Scientist: How does a binder grip a site that mixes greasy side chains with charged arginines? The target is a probable Fe(2+)-trafficking protein from Chloroflexota, and the design is an 89-residue minibinder.

Target: MPQMVTCVKLRRELPGLDRPPFPGELGQRIYENVSAQAYKMWEEQRTLLINHYGLNMADPESRKILREQMEEFFFGPTTEMPEGWMPEEETAGAAPGSKGGGAAPSSKGGGGGAPARKK

Starting binder: MSEEARKRFRELVRMIKKLAREAKRLGAEELAETFEQFADQIAKHPKPENLDEFQIDVYMAMEIFRVYKRLQRRRKAKGKKGKGKKKKR

Colleague: Every structure and outcome here is computed, with nothing measured in a lab. Each candidate carries substitutions in the binder and is compared with the reference, the best design so far.

Scientist: Take leucine 19 to valine, isoleucine 56 to tyrosine and phenylalanine 65 to valine. Leu19 has no steady contact, Ile56 meets target Phe22 and Arg67, and Phe65 meets target Met57. Do these weaken or strengthen predicted binding?

Colleague: They weaken it, in the prediction. No reliable pose emerges, so contacts cannot say which is responsible.

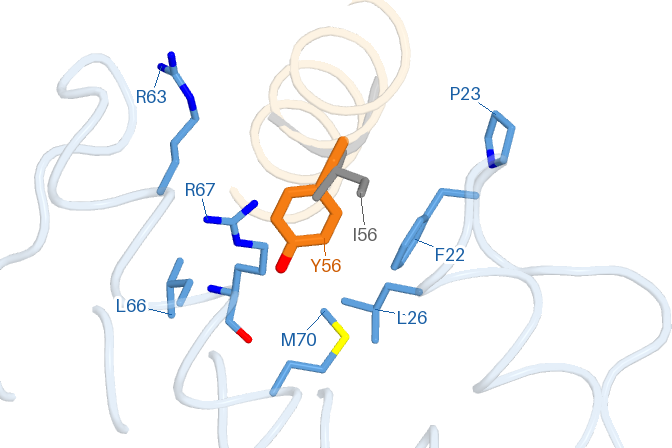
Isoleucine 56 to tyrosine near target Phe22 and Arg67, with the old side chain gray, the new orange and target residues blue. Each close-up shows one of several predicted models, with close polar atoms joined by dashes; only those that persist from model to model count as bonds in the text.

Scientist: Is the design predicted to bind better with leucine 31 to lysine, phenylalanine 38 to leucine and methionine 60 to leucine? Leu31 touches target Met57, Phe38 target Arg63, and Met60 target Arg63, Leu66, Arg67 and Met70.

Colleague: No, predicted binding is worse, and the placement is uncertain. Branched leucine may fit poorly where flexible Met60 sits.

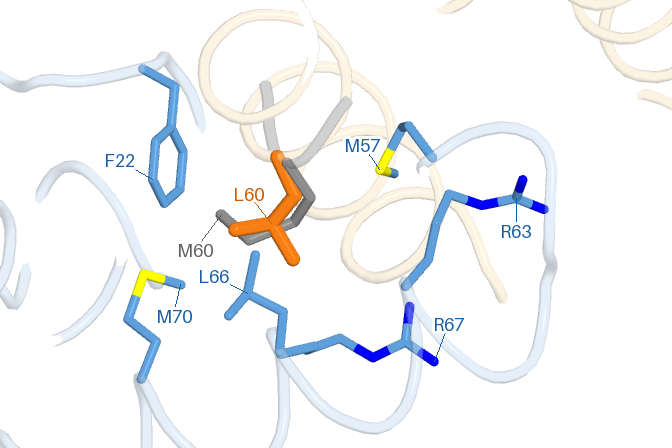
Methionine 60 to leucine near target Leu66 and Met70.

Scientist: Are phenylalanine 35 to aspartate, glutamine 55 to tyrosine and isoleucine 64 to leucine likely to strengthen modelled binding? Phe35 meets target Met57, Gln55 target Pro23, and Ile64 a target patch including Ile50, Met57 and Leu66.

Colleague: No, they are expected to weaken it. The complex is unresolved, though putting aspartate in greasy surroundings could be costly.

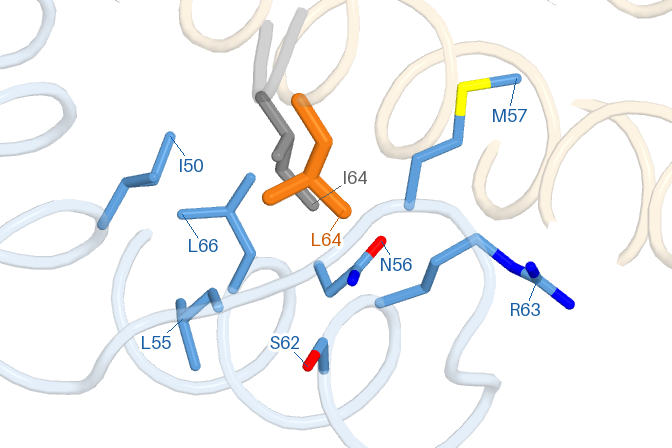
Isoleucine 64 to leucine near target Ile50, Met57 and Leu66.

Scientist: What about arginine 8 to tryptophan, glutamate 63 to tyrosine and isoleucine 64 to methionine? Arg8 touches target Pro23, Glu63 forms a salt bridge with target Arg46, and Ile64 covers that same patch. Weaker or stronger?

Colleague: Weaker, as modelled. Without a trustworthy pose, the cause stays open.

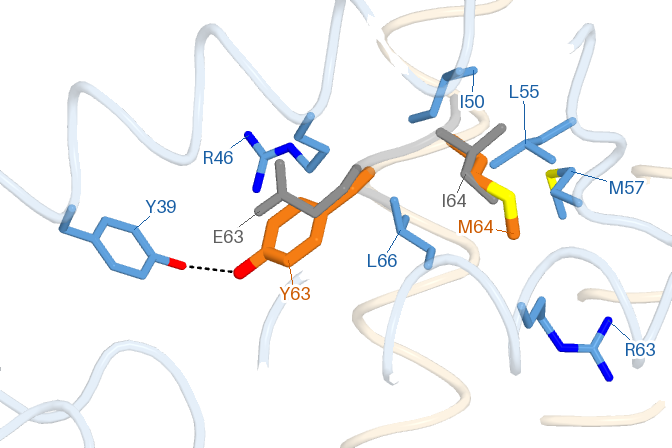
Isoleucine 64 to methionine and glutamate 63 to tyrosine near target Arg46 and Ile50.

Scientist: Is computed binding better with leucine 31 to methionine and leucine 71 to lysine? Leu31 rests on target Met57, while Leu71 grazes target Asn51.

Colleague: Yes, it is predicted to be better, and this becomes the reference. Both new residues keep those contacts, while binder Thr34 gains target Met57 and binder Ile56 gains target Leu26. Snugger packing may explain it, but neither substitution can be credited alone.

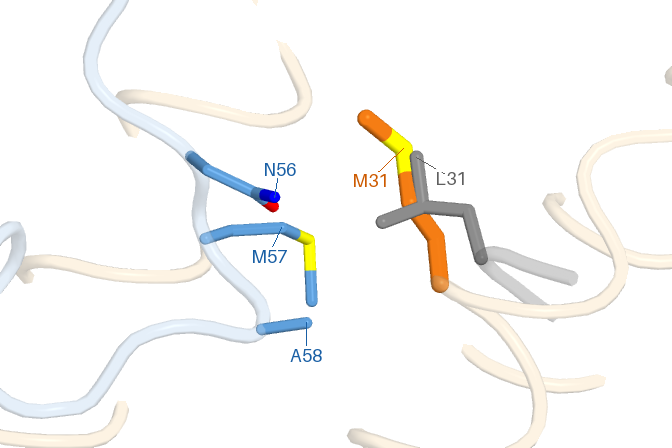
Leucine 31 to methionine beside target Met57.

Scientist: Are phenylalanine 54 to tyrosine, glutamate 63 to serine and lysine 81 to glutamate expected to strengthen binding? Only Glu63 has a steady partner, target Arg46.

Colleague: Yes, the computed gain is large, and all three carry forward. Ser63 hydrogen-bonds to target Glu43 and Arg46, and Tyr54 brushes target Arg63. The binder shifts, bringing its Gln37 and Gln41 to target Ala58 as its Met31 and Phe35 leave target Met57. Small, neutral serine may suit a spot flanked by opposite charges, though its effect isn't isolated.

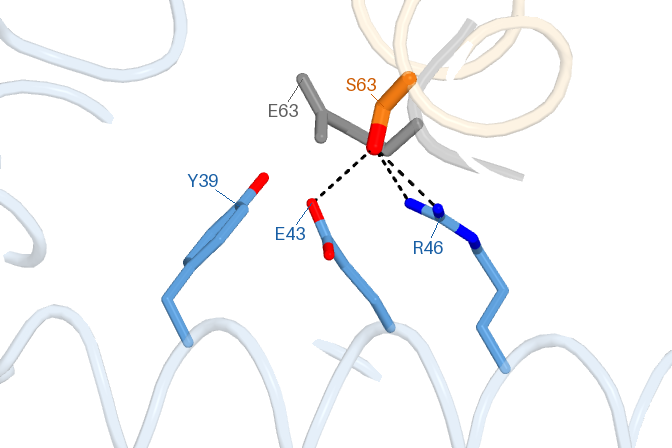
Glutamate 63 to serine near target Glu43 and Arg46, with the old binder laid onto the new pose.

Scientist: Do glutamate 53 to arginine and alanine 61 to tryptophan weaken or strengthen modelled binding? Glu53 pairs with target Arg67, and Ala61 lies against target Met57.

Colleague: They weaken predicted binding sharply, leaving no dependable pose. Charge repulsion and crowding by tryptophan are both plausible.

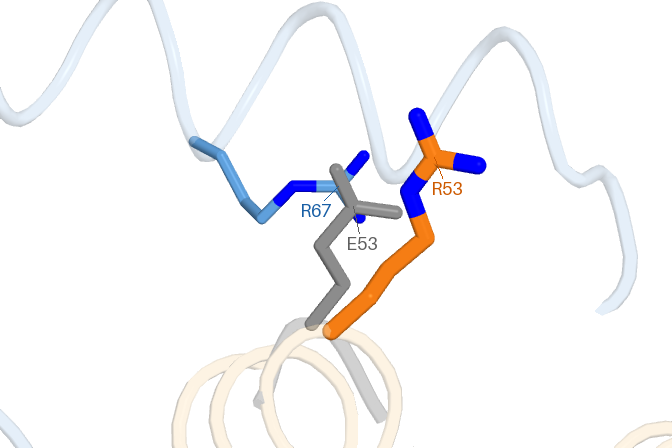
Glutamate 53 to arginine near target Arg67, with the candidate laid onto the earlier pose.

Scientist: Is the design expected to bind better with valine 13 to alanine, threonine 34 to serine and phenylalanine 35 to tyrosine? Only Thr34 has steady contacts, with target Asn56, Met57 and Ala58.

Colleague: No, the prediction is about the same, so the reference stays. Ser34 only skims those residues, while Tyr35 reaches target Met57, perhaps compensating.

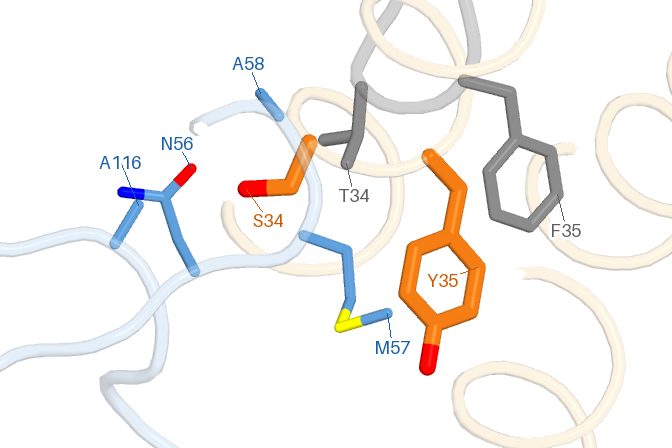
Threonine 34 to serine and phenylalanine 35 to tyrosine near target Asn56, Met57 and Ala58.

Scientist: Are glutamate 30 to leucine, alanine 61 to valine and arginine 75 to glutamate likely to help? Of these, just Ala61 holds a contact, with target Met57.

Colleague: No, they are predicted to be neutral. Val61 keeps that contact, so modest bulk seems tolerable, although binder Met60 and Thr34 lose some packing.

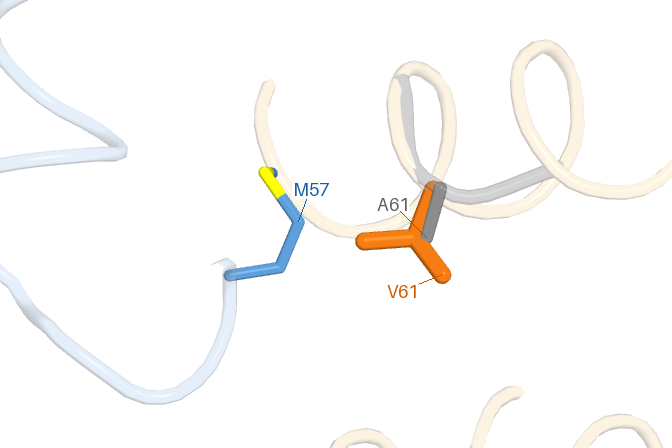
Alanine 61 to valine beside target Met57.

Scientist: Consider isoleucine 56 to alanine, lysine 71 to tyrosine and arginine 75 to phenylalanine. Ile56 meets target Phe22 and Arg67, Lys71 grazes target Thr47, and Arg75 has no steady partner. Weaker or stronger?

Colleague: Much weaker, as computed. Ala56 keeps target Phe22 but loses Arg67, which binder Asp57 also stops packing against. Contacts at the other two positions are unchanged, so lost bulk at 56 is the likeliest cause.

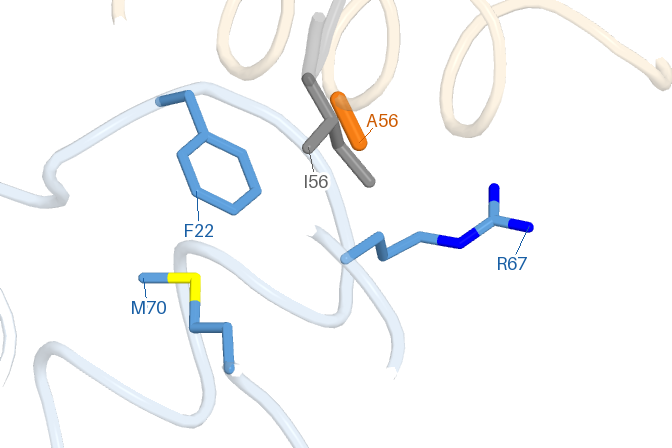
Isoleucine 56 to alanine near target Phe22, Arg67 and Met70.

Scientist: Is modelled binding better with glutamate 53 to arginine, tyrosine 59 to tryptophan and arginine 70 to valine? Binder Glu53 and Arg70 form salt bridges with target Arg67 and Glu43 respectively, and Tyr59 covers target Phe22 and Pro23.

Colleague: No, it is predicted to be far worse. Both bridges vanish, Trp59 lies on target Pro21 and Phe22, and the binder shifts, pulling its Gln37 and Gln41 off target Ala58. The lost charge pairs may contribute.

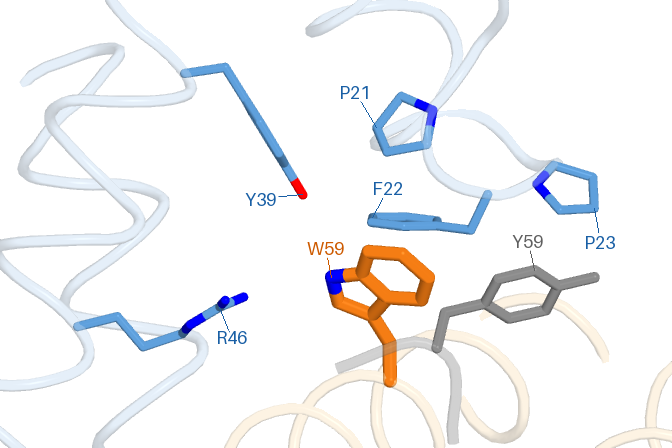
Tyrosine 59 to tryptophan near target Pro21, Phe22 and Pro23.

Scientist: Are phenylalanine 35 to tyrosine and glutamine 41 to glutamate likely to strengthen predicted binding? Phe35 lacks a steady contact, while Gln41 hydrogen-bonds to the target's Arg63 and Ala58 backbone.

Colleague: No, the expected effect is neutral. Tyr35 finds no partner, and Glu41 trades the hydrogen bonds for a salt bridge with target Arg63, possibly an even exchange.

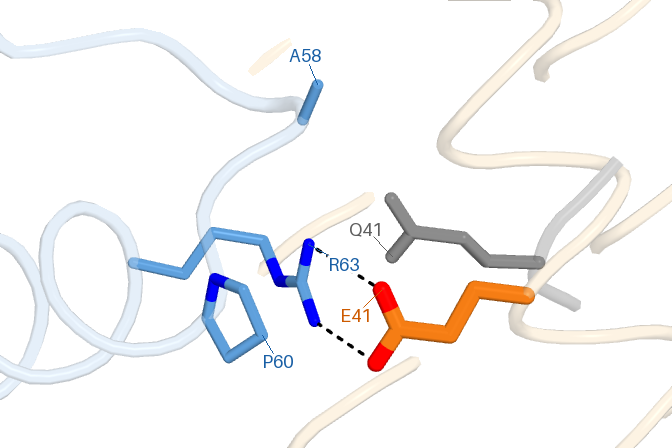
Glutamine 41 to glutamate near target Ala58 and Arg63.

Scientist: Suppose glutamine 41 to glutamate comes with threonine 34 to serine and arginine 89 to asparagine. Gln41 has those hydrogen bonds, Thr34 rests on the target's Met57 loop, and Arg89 has no steady contact. Does computed binding weaken or strengthen?

Colleague: It strengthens in the prediction, making this the reference. Glu41 pairs with target Arg63, Ser34 skims the loop, and binder Phe35 regains target Met57. Glu41 and Ser34 each appear in a neutral candidate with Tyr35, so the combination, or keeping Phe35, may matter.

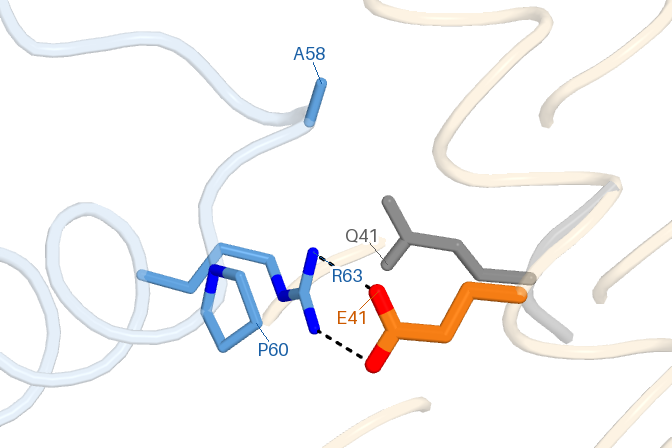
Glutamine 41 to glutamate near target Ala58, Pro60 and Arg63.

Scientist: Is the design predicted to bind better with glutamate 41 to isoleucine, aspartate 57 to arginine and methionine 60 to phenylalanine? Both acids pair with target Arg63, Asp57 also with target Arg67, and Met60 nestles among target Trp42, Arg46, Met57, Leu66 and Met70.

Colleague: No, modelled binding is far worse, with no credible pose. Removing acids and adding a positive charge beside arginines is probably unfavorable, and phenylalanine may crowd the pocket.

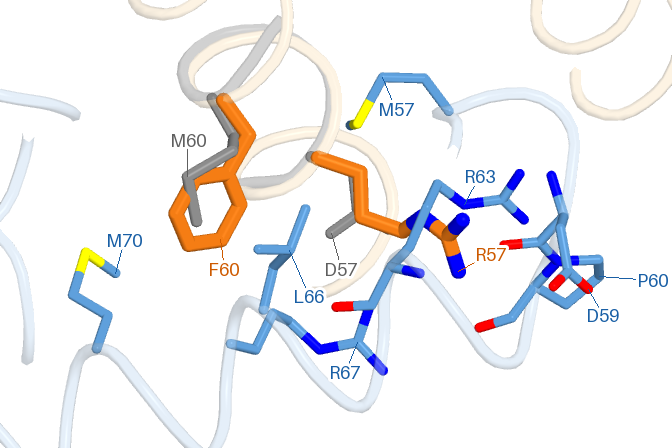
Methionine 60 to phenylalanine and aspartate 57 to arginine near target Arg63, Leu66 and Arg67, laid onto the earlier pose.

Scientist: Are phenylalanine 38 to tryptophan, glutamate 53 to tyrosine and isoleucine 64 to glutamine likely to help? Phe38 touches target Met57 and Arg63, Glu53 target Arg67, and Ile64 target Arg46, Ile50 and Met57.

Colleague: No, expected binding falls steeply. Trp38 loses target Met57, and the salt bridges from binder positions 41 and 53 disappear. Gln64 keeps its neighbors and hydrogen-bonds to target Arg46 and Thr47, which may not repay burying a polar group.

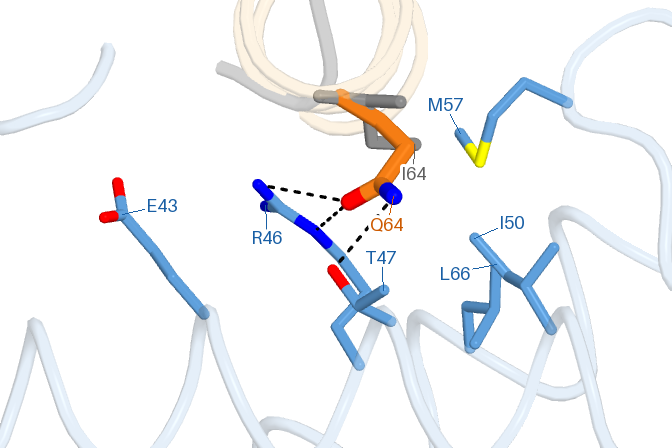
Isoleucine 64 to glutamine near target Arg46, Thr47 and Ile50.

Scientist: Now take phenylalanine 38, isoleucine 56 and methionine 60, each to tryptophan. Their target partners include Arg63, Phe22 and Leu66 respectively. Weaker or stronger?

Colleague: Far weaker, by prediction. The binder has no convincing placement, perhaps because so many large rings overfill the interface.

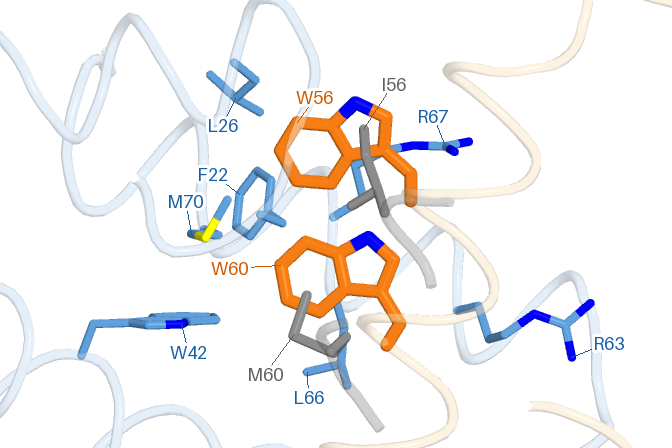
Methionine 60 and isoleucine 56, each to tryptophan, near target Phe22, Trp42 and Met70.

Scientist: Is predicted binding better with arginine 8 to lysine, glutamine 37 to isoleucine and glutamate 53 to threonine? Arg8 grazes target Pro23, Gln37 touches target Ala58, and Glu53 pairs with target Arg67.

Colleague: No, about the same, as computed. Lys8 has no steady contact, while Ile37 and Thr53 keep their packing. That salt bridge thus seems dispensable, perhaps because binder Asp57 also pairs with target Arg67.

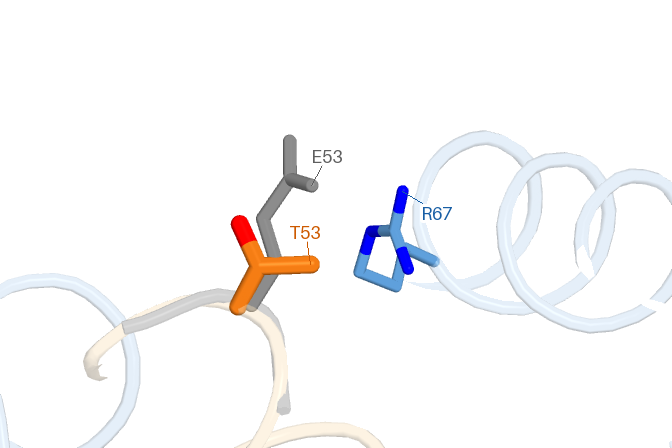
Glutamate 53 to threonine beside target Arg67.

Scientist: Are isoleucine 16 to leucine, glutamine 37 to isoleucine and phenylalanine 38 to leucine expected to strengthen binding? Ile16 has no steady partner, Gln37 meets target Ala58, and Phe38 meets target Met57 and Arg63.

Colleague: No, the prediction is neutral. Ile37 keeps target Ala58 and Leu38 keeps target Arg63, while binder positions 35 and 38 lose target Met57. A ring at 38 appears optional.

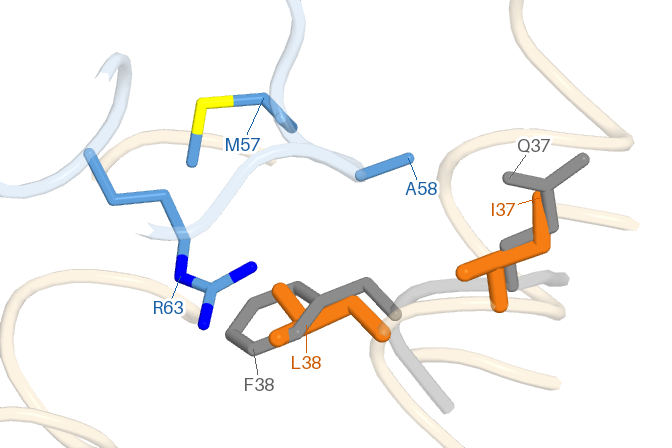
Phenylalanine 38 to leucine and glutamine 37 to isoleucine near target Met57, Ala58 and Arg63.

Scientist: Which design is best overall?

Colleague: The one carrying Met31, Ser34, Glu41, Tyr54, Ser63, Lys71, Glu81 and Asn89. It is predicted to bind far better than the start, with a confidently modelled interface.

Final binder: MSEEARKRFRELVRMIKKLAREAKRLGAEEMAESFEQFADEIAKHPKPENLDEYQIDVYMAMSIFRVYKRKQRRRKAKGKEGKGKKKKN

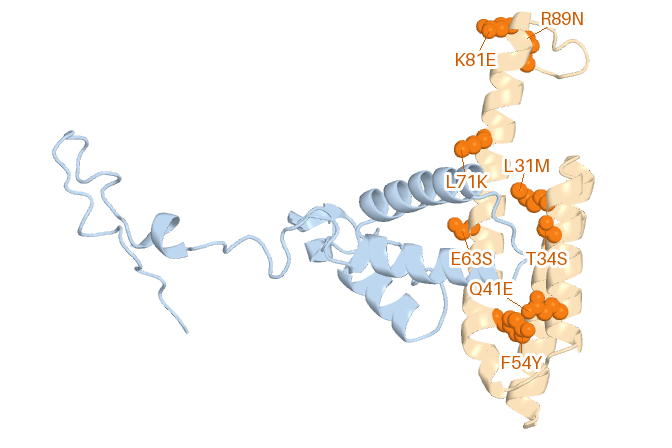
The final complex, with the target pale blue, the binder pale orange and side chains that differ from the start as orange spheres.

Scientist: So what does this target want?

Colleague: The predictions favor medium-sized hydrophobic side chains along the binder's third helix: Ile56 against target Phe22, Met60 among target Trp42, Leu66 and Met70, and Ile64 against target Ile50 and Met57. Binder Tyr59 covers target Phe22 and Pro23, and position 38 takes phenylalanine or leucine.

Around that core, they favor binder acids Glu41 and Asp57 facing the target's Arg63 and Arg67 patch, binder Arg70 opposite target Glu43, and small, polar Ser63 beside target Arg46. They disfavor arginine at binder positions 53 and 57, aromatic rings at 56 and 60, alanine at 56, and replacing Ile64. Since the substitutions come in groups, each of these preferences remains an inference.